Target, the bacterial CRP-like protein Clp: MASSHARHPNNLLASLPAAYLAELGTALEWVPMRLGQILYEPGQRLSHAYFPSSAVVSLHCVTSSGASAETAGVGHEGVVGVPLFLGGETTCSSAMVHTGGHGWRLDRHRLLQEFARGGVFRNSLLRYTQALIVQLVQTAACYRHHSIEQQLSAWLMATFDRMPAEDVVMTQELLGSLLGVRRESVTQAAGKLHGMGYISYRRGHISVLDPAGLRANACECYGVMRREMLRLAPGVPATPGQSSGRMAD

Starting design, a 64-residue minibinder: MDILDMLASMVVDLAMGVGQTQEEKLEMLAFAADRMKEQGGFSDEDAEEFAQYFLKKLKEREAQ

Predicted complex (target, then binder):
Amino acid sequence: MASSHARHPNNLLASLPAAYLAELGTALEWVPMRLGQILYEPGQRLSHAYFPSSAVVSLHCVTSSGASAETAGVGHEGVVGVPLFLGGETTCSSAMVHTGGHGWRLDRHRLLQEFARGGVFRNSLLRYTQALIVQLVQTAACYRHHSIEQQLSAWLMATFDRMPAEDVVMTQELLGSLLGVRRESVTQAAGKLHGMGYISYRRGHISVLDPAGLRANACECYGVMRREMLRLAPGVPATPGQSSGRMAD
Amino acid sequence: MDILDMLASMVVDLAMGVGQTQEEKLEMLAFAADRMKEQGGFSDEDAEEFAQYFLKKLKEREAQ
């Protein structure tokens, strides 16, 4: 049987004072976030922000030529929809759920109202935004400077940090799309990681067999992004056994 | 794929916030450019090209 259905906390929300979260909670909706679900597309007005619990969301930038790749991932450590409170009403990017699960959503009117009030919620959102920019920059650097094997290793480490589940349900076609490479390149890179004993990849399921080895095979990008996320989000840990800095600096 | 163009698009999304002054938008550009050079292994020329993409996209978005 799957877990007791306990809701994994969203670290950004859980870092809020209990009284504040209790009042905000009256407006938060617990919703399914299904594999392949598009939360927003370029040019669309953002109607909600999402605070994942167990789902993991991929942010994509689509160029005028139609090329795309994941520029950032968002799980229980963060929020989907930063352009809503910082970028106005529309965005040049899309958000797609790549690992199904659940999360909370908050409609744009209430989010903007809470953001305008200032205080701890606004500060937490702004600190997360800084961490997101670091992730965007580091991902661009990784694509430019590192091999597909390094990129896949870092991606897997970051993804497993964002999930309560023990394996990722992911086709090689989708993973290729997320990394911005052909499926054959993913197959080759995954095969090498499998041959090294770092992962098992069968029938669309990826399990990490040797986390230390996989981490050592990743480029420095995973560590840079993880360190900044922890520094800028001093709330509760993103996953069990992880720690964050002090609350609210 | 032009990675600098892609990055500029994503950061401009974050700079279009309601009520942000031009100084605040330029601070976001500077923050991203500093990270590109300090942690991303990008050259000064890369950061300048990113800044050019950023400013062009920002101007286009503000005209809409």
């Amino acid at each position: 049987m799957a877990s007791s259905h306990a809701r994994h906390p969203n670290n950004l929300l859980a870092s809020l004072p209990a009284a504040y979260l209790a009042e905000l909670g009256t407006a938060l909706e617990w919703v399914p976030m299904r594999l392949g679900q598009i939360l927003y597309e370029p040019g669309q007005r953002l109607s909600h922000a999402y605070f994942p619990s167990s789902a993991v969301v991929s942010l994509h930038c689509v160029t005028s030529s139609g090329a795309s790749a994941e520029t950032a991932g968002v799980g229980h450590e963060g929020v989907v929809g930063v352009p809503l409170f910082l970028g106005g009403e529309t965005t040049c990017s899309s958000a797609m759920v790549h690992t199904g699960g659940h999360g909370w959503r908050l409609d744009r009117h209430r989010l903007l109202q809470e953001f305008a009030r200032g205080g701890v919620f606004r500060n937490s959102l702004l600190r997360y935004t800084q961490a997101l920019i670091v992730q965007l920059v580091q991902t661009a650097a990784c694509y430019r400077h590192h091999s597909i094997e390094q990129q896949l290793s870092a991606w897997l480490m970051a993804t497993f940090d964002r999930m309560p589940a023990e394996d990722v349900v992911m086709t090689q076609e989708l993973l290729g799309s997320l990394l911005g490479v052909r499926r054959e390149s993913v197959t080759q890179a995954a095969g090498k990681l499998h041959g090294m004993g770092y992962i098992s990849y069968r029938r669309g399921h990826i399990s990490v067999l040797d986390p230390a080895g996989l981490r050592a095979n990743a480029c420095e990008c995973y560590g840079v992004m993880r360190r900044e996320m922890l520094r800028l989000a001093p709330g509760v840990p993103a996953t069990p056994g992880q720690s964050s800095g002090r609350m609210a600096d | 794929m032009d990675i600098l163009d892609m990055l500029a698009s994503m950061v401009v999304d974050l700079a279009m916030g309601v009520g942000q002054t031009q100084e605040e938008k330029l601070e976001m550009l500077a923050f991203a450019a500093d990270r590109m050079k300090e942690q991303g292994g990008f050259s000064d020329e890369d950061a300048e090209e990113f800044a050019q993409y950023f400013l062009k996209k920002l101007k286009e978005r503000e005209a809409q």

The site lay along a helical stretch of Clp bearing I133, L136, V137, A140 and R144, and extended over strand residues C61, T71 and S93 and loop residues between V82 and C92. The binder's first helix reached all three regions, its second lay against the helical stretch, and D46 in its third formed a salt bridge with target R144. All structures and outcomes described here were computed, and none was tested experimentally. Each design was made from, and compared with, the best one so far, termed the reference.

The first design carried A32W, in the binder's second helix, where alanine had only grazed target I133 and V137. As far as binding the target went, the mutation was predicted to be strongly detrimental. The binder could no longer be placed on Clp with confidence, so no new contacts could be assigned. The space beside the target helix was probably too small for an indole ring, and alanine was retained.

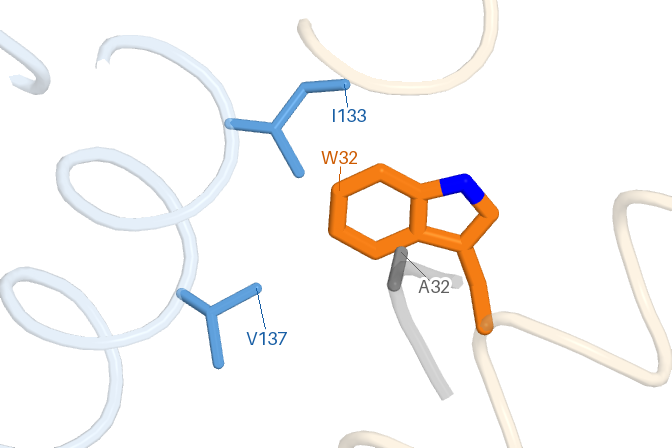
Binder mutation A32W beside target I133 and V137, with the old side chain in gray, the new one in orange and target residues in blue. The close-ups each come from a single predicted structure, whose polar contacts are dashed; the text follows the consensus of the predictions, so the two can differ.

Q39N shortened a second-helix residue whose backbone hydrogen-bonded to target Q138. The modelled interface after this mutation was far more stable, and the design became the reference. N39 kept the hydrogen bond and packed against target V224, while binder L14 gained contact with target L132. Binder R35 lost its salt bridge to target E228 but also its proximity to the like-charged target R231. The gain may have owed more to these surrounding adjustments than to the asparagine side chain itself.

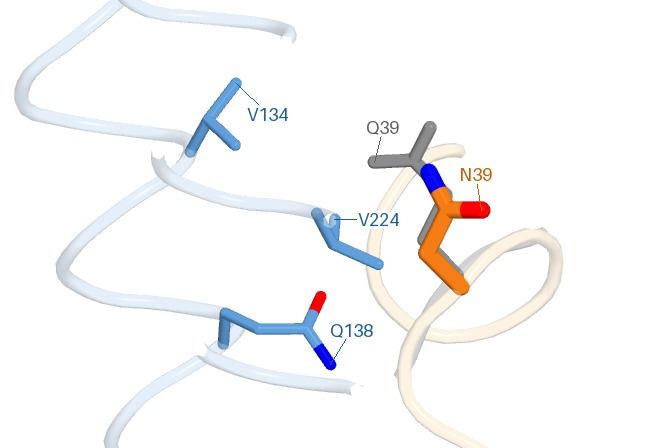
Binder mutation Q39N with target V134, Q138 and V224.

F31S removed a second-helix aromatic ring that had rested on target Q130, I133 and V134. The model indicated severely impaired binding, and the mutation was discarded. No reliable binding arrangement emerged. A small, polar serine presumably could not cover the hydrophobic patch that phenylalanine had shielded from water.

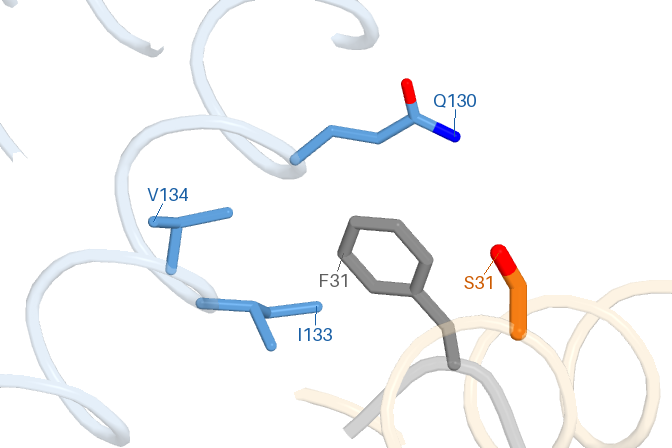
Binder mutation F31S, overlaid on the earlier design's pose, with target Q130, I133 and V134.

G19A added a methyl group in the loop after the binder's first helix, where glycine had made no persistent target contact. For predicted binding, it was highly beneficial, and the design became the reference. A19 itself only brushed target L86, but binder V18 gained packing against target F85 and L126, and binder Q20 gained a hydrogen bond to target R122. Binder M28 lost its packing against target I133. Alanine permits fewer backbone conformations than glycine, so it may have steadied the loop and positioned its neighbours.

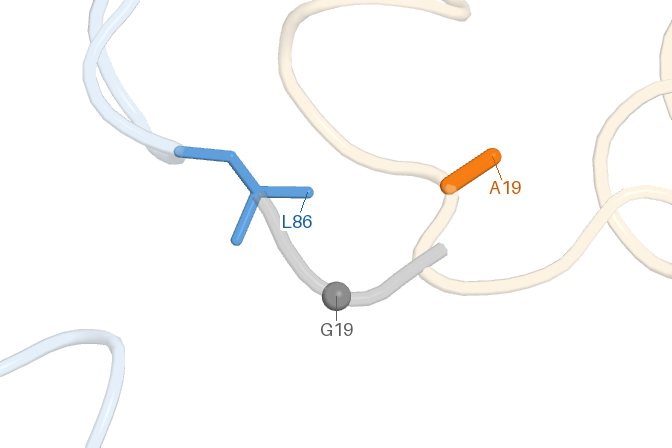
Binder mutation G19A near target L86, with the old binder overlaid on the new pose.

V18F enlarged the adjacent first-helix residue, which had contacted target F85, L126 and T129. The resulting interface was predicted to be much less stable, so valine stayed. The ring reached target V82, P83, F115, L125, L126 and T129, but binder G17 lost its backbone hydrogen bond with target L86, and binder D13 lost packing against target P83 and C92. Accommodating the ring probably displaced the helix from the target loop, at a cost that the added contacts did not repay.

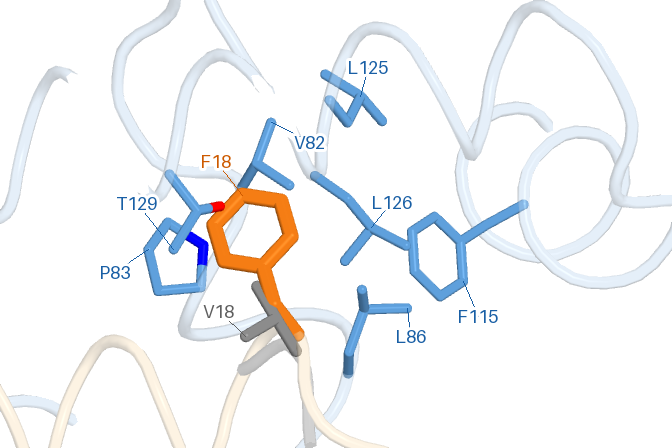
Binder mutation V18F among target V82, P83, L86, F115, L125, L126 and T129.

L7I exchanged a first-helix leucine, packed against target L136 and V137, for its isomer. The calculation returned greatly impaired binding, and leucine was kept. The complex was too uncertain for its contacts to be read. Isoleucine branches closer to the backbone and favors helices less, so shape may have mattered here as well as hydrophobicity.

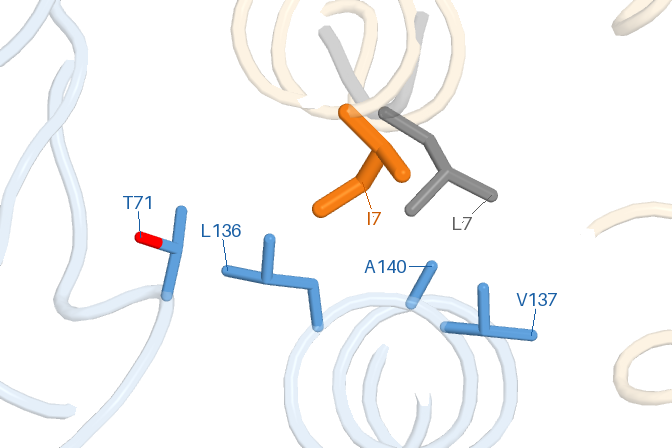
Binder mutation L7I with target T71, L136, V137 and A140.

N39S trimmed the binder asparagine that touched target V224 and bonded through its backbone to target Q138. In terms of expected binding, the mutation was roughly neutral, and the reference stood. Serine made only glancing contact with target V137, Q138 and A141, and binder G40 lost a backbone hydrogen bond to target H145. The contacts of N39 therefore appeared dispensable.

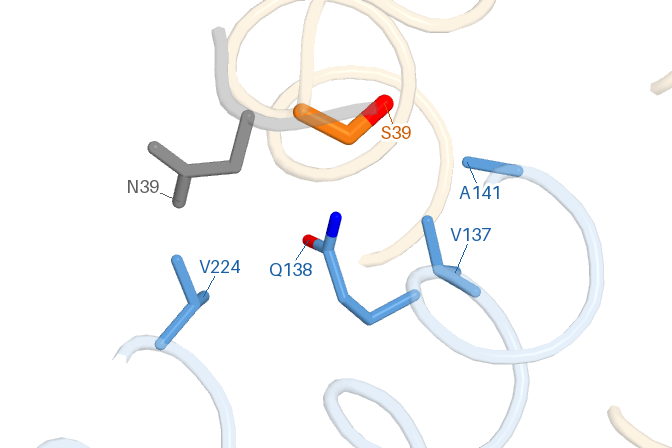
Binder mutation N39S with target V137, Q138, A141 and V224.

The next design combined L14R and R61D. In the first helix, L14 had nestled among target V82, T129, L132 and L136, whereas R61, in the third, had scarcely reached target T90. The computed interface was far less stable, and neither mutation was kept. The binder had no dependable placement. Burying a charge among largely nonpolar residues was the likelier cause, although the two mutations were not examined separately.

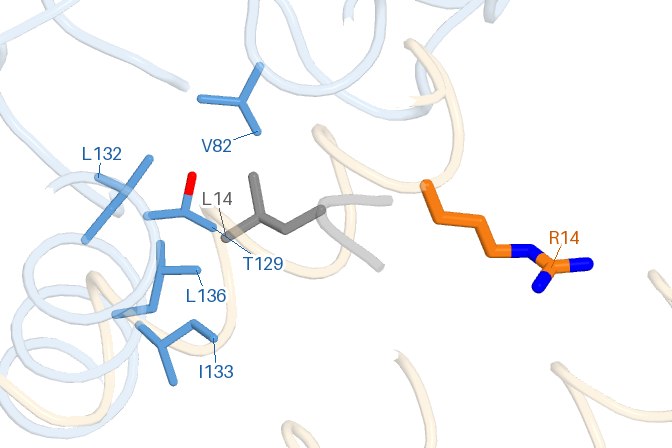
Binder mutation L14R, overlaid on the earlier design's pose, with target V82, T129, L132, I133 and L136.

S9N and R35Q were also introduced together. First-helix S9 had lightly touched target C92, and second-helix R35 had lain against target V134 and V137. The model indicated improved binding, and this design became the reference. N9 packed against target C61 and C92, while Q35 preserved the packing of the arginine. Closer contact at position 9 or removal of the charge at position 35 could have helped, but neither could be credited alone.

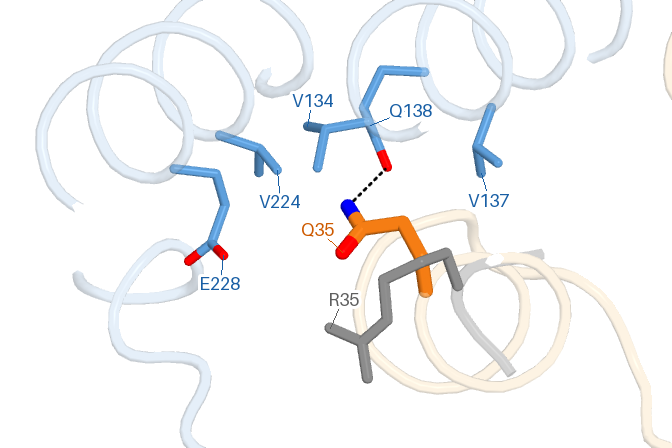
Binder mutation R35Q with target V134, V137, Q138, V224 and E228.

N39M put a longer, nonpolar side chain in place of the binder asparagine that contacted target Q138 and V224. For binding, it was predicted to be strongly detrimental, and it was not carried forward. Methionine packed against target V224 and E228 without the backbone hydrogen bond to Q138. Farther away, binder D13 lost its hydrogen bond to target S93, and binder L14 traded target V82 and L136 for L84 and I133. Because serine had given up the Q138 bond without penalty, this wider shift was the more plausible explanation.

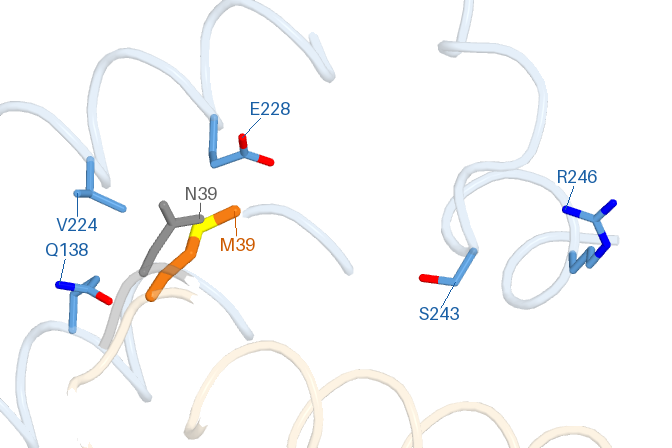
Binder mutation N39M with target Q138, V224, E228, S243 and R246.

L4Y altered a first-helix leucine that had only skimmed target R144. The interface afterwards was modelled as much less stable, leaving the reference in place. No trustworthy bound structure was obtained. Tyrosine may have been too bulky, but the slight original contact did not explain so large an effect.

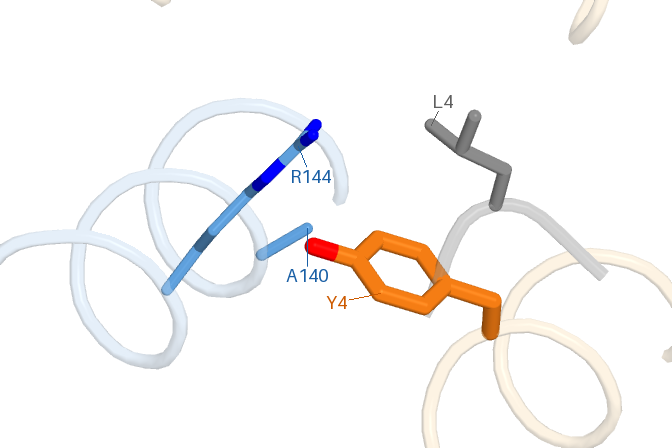
Binder mutation L4Y, overlaid on the earlier design's pose, with target A140 and R144.

Q20R was paired with L29M. Binder loop residue Q20 had packed against target L86 and hydrogen-bonded to target R122, while second-helix L29 had no lasting target contact. Computed binding was essentially unaltered, and the pair was not adopted. R20 still touched L86 but had a like charge near R122 in place of the hydrogen bond, and M29 remained off the interface. An exposed loop might tolerate such repulsion, though compensation by L29M could not be excluded.

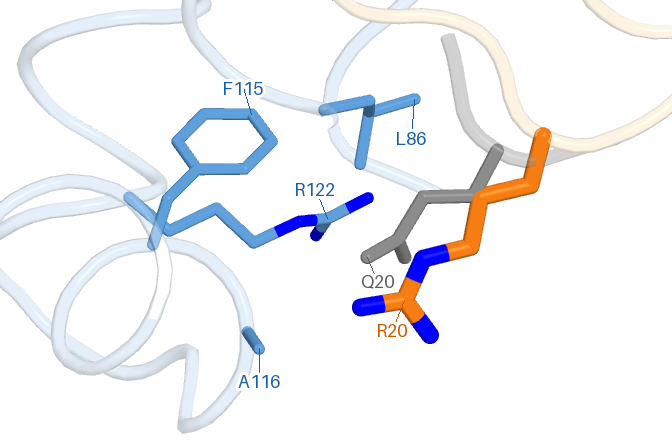
Binder mutation Q20R with target L86, F115, A116 and R122.

E24A and N39Y both lay in the binder's second helix, where E24 had made no consistent target contact and N39 had engaged target Q138 and V224. As far as predicted binding went, the combination was about neutral, and the reference was unchanged. A24 likewise made no sustained contact, and Y39 kept both the backbone hydrogen bond and the packing. This suggested that size alone had not been the difficulty with methionine.

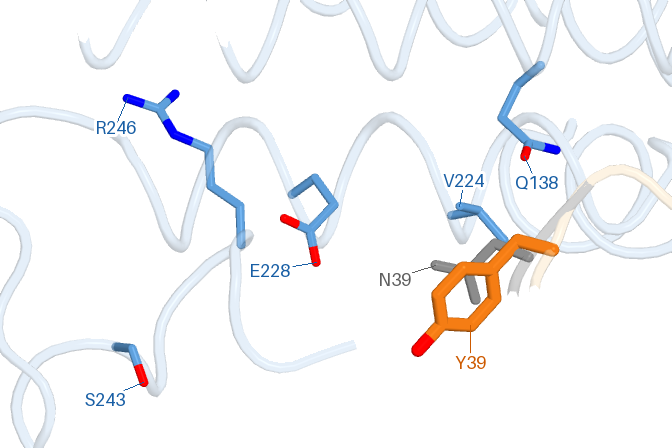
Binder mutation N39Y with target Q138, V224, E228, S243 and R246.

M28W enlarged a second-helix residue in marginal contact with target T129 and I133. The predicted interface was about as stable as before, and methionine was retained. Tryptophan packed against target T129, Q130, I133 and M247. However, binder L14 exchanged target L136 for I133, and binder M1 lost target T63, so gains and losses may have cancelled.

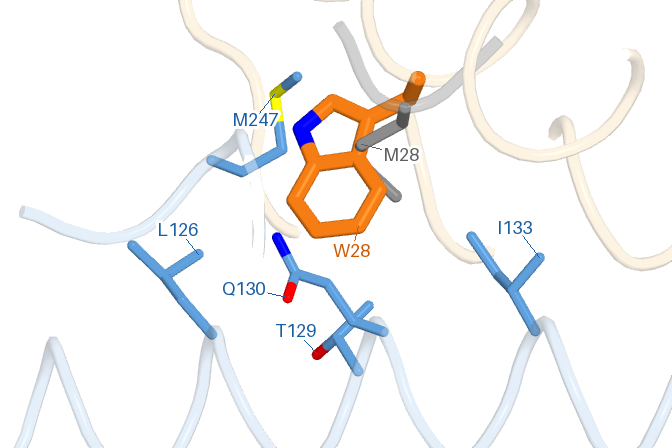
Binder mutation M28W with target L126, T129, Q130, I133 and M247.

N39Q restored the binder's original glutamine where asparagine had contacted target Q138 and V224. The model reported little change in binding, and N39 stayed. Glutamine now made the same backbone hydrogen bond and V224 contact. The large earlier advantage of asparagine thus seemed to depend on context, possibly on binder R35, which had since been replaced.

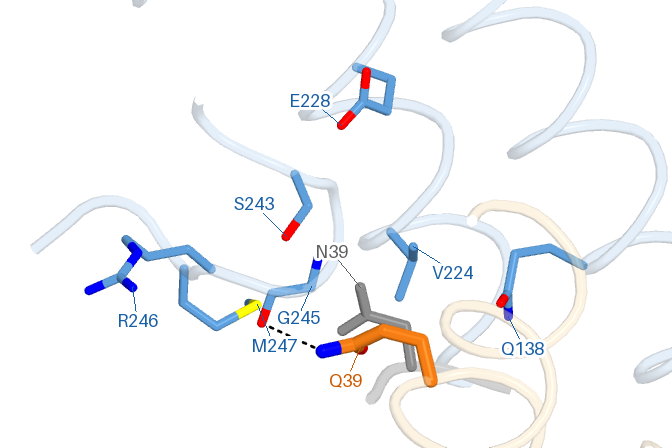
Binder mutation N39Q with target Q138, V224, E228 and nearby residues.

The best design overall carried S9N, G19A, R35Q and Q39N, had a confidently modelled interface, and was predicted to bind far better than the starting design.

Its sequence was: MDILDMLANMVVDLAMGVAQTQEEKLEMLAFAADQMKENGGFSDEDAEEFAQYFLKKLKEREAQ

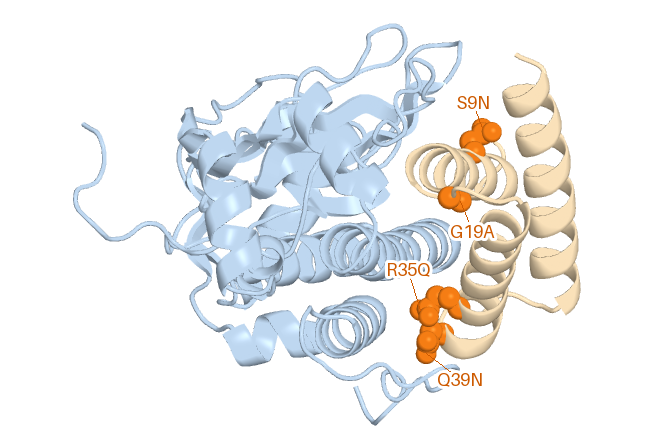
The whole final complex, with the target in pale blue, the binder in pale orange and side chains that differ from the start as orange spheres.

Taken together, the predictions favored a binder with closely fitted hydrophobic side chains: leucine at position 7 against target L136 and V137, a compact valine at 18 against target F85 and L126, phenylalanine at 31 over target Q130, I133 and V134, and probably leucine at 14 near target V82 and L132. Binder I3, M6, M10, M36 and F42 added packing, binder D13 hydrogen-bonded to target T91, C92 and S93, and binder D46 paired with target R144, although none of these was varied.

Around this core, the predictions favored alanine over glycine at binder position 19, and asparagine at 9 together with glutamine at 35. Position 39 accepted asparagine, serine, tyrosine or, in the final background, glutamine, but not methionine. They disfavored aromatic replacements at binder positions 4, 18 and 32, isoleucine at 7, serine at 31 and, most likely, a charge at 14. Larger side chains that added contacts brought no predicted benefit when the first helix lost existing ones in exchange.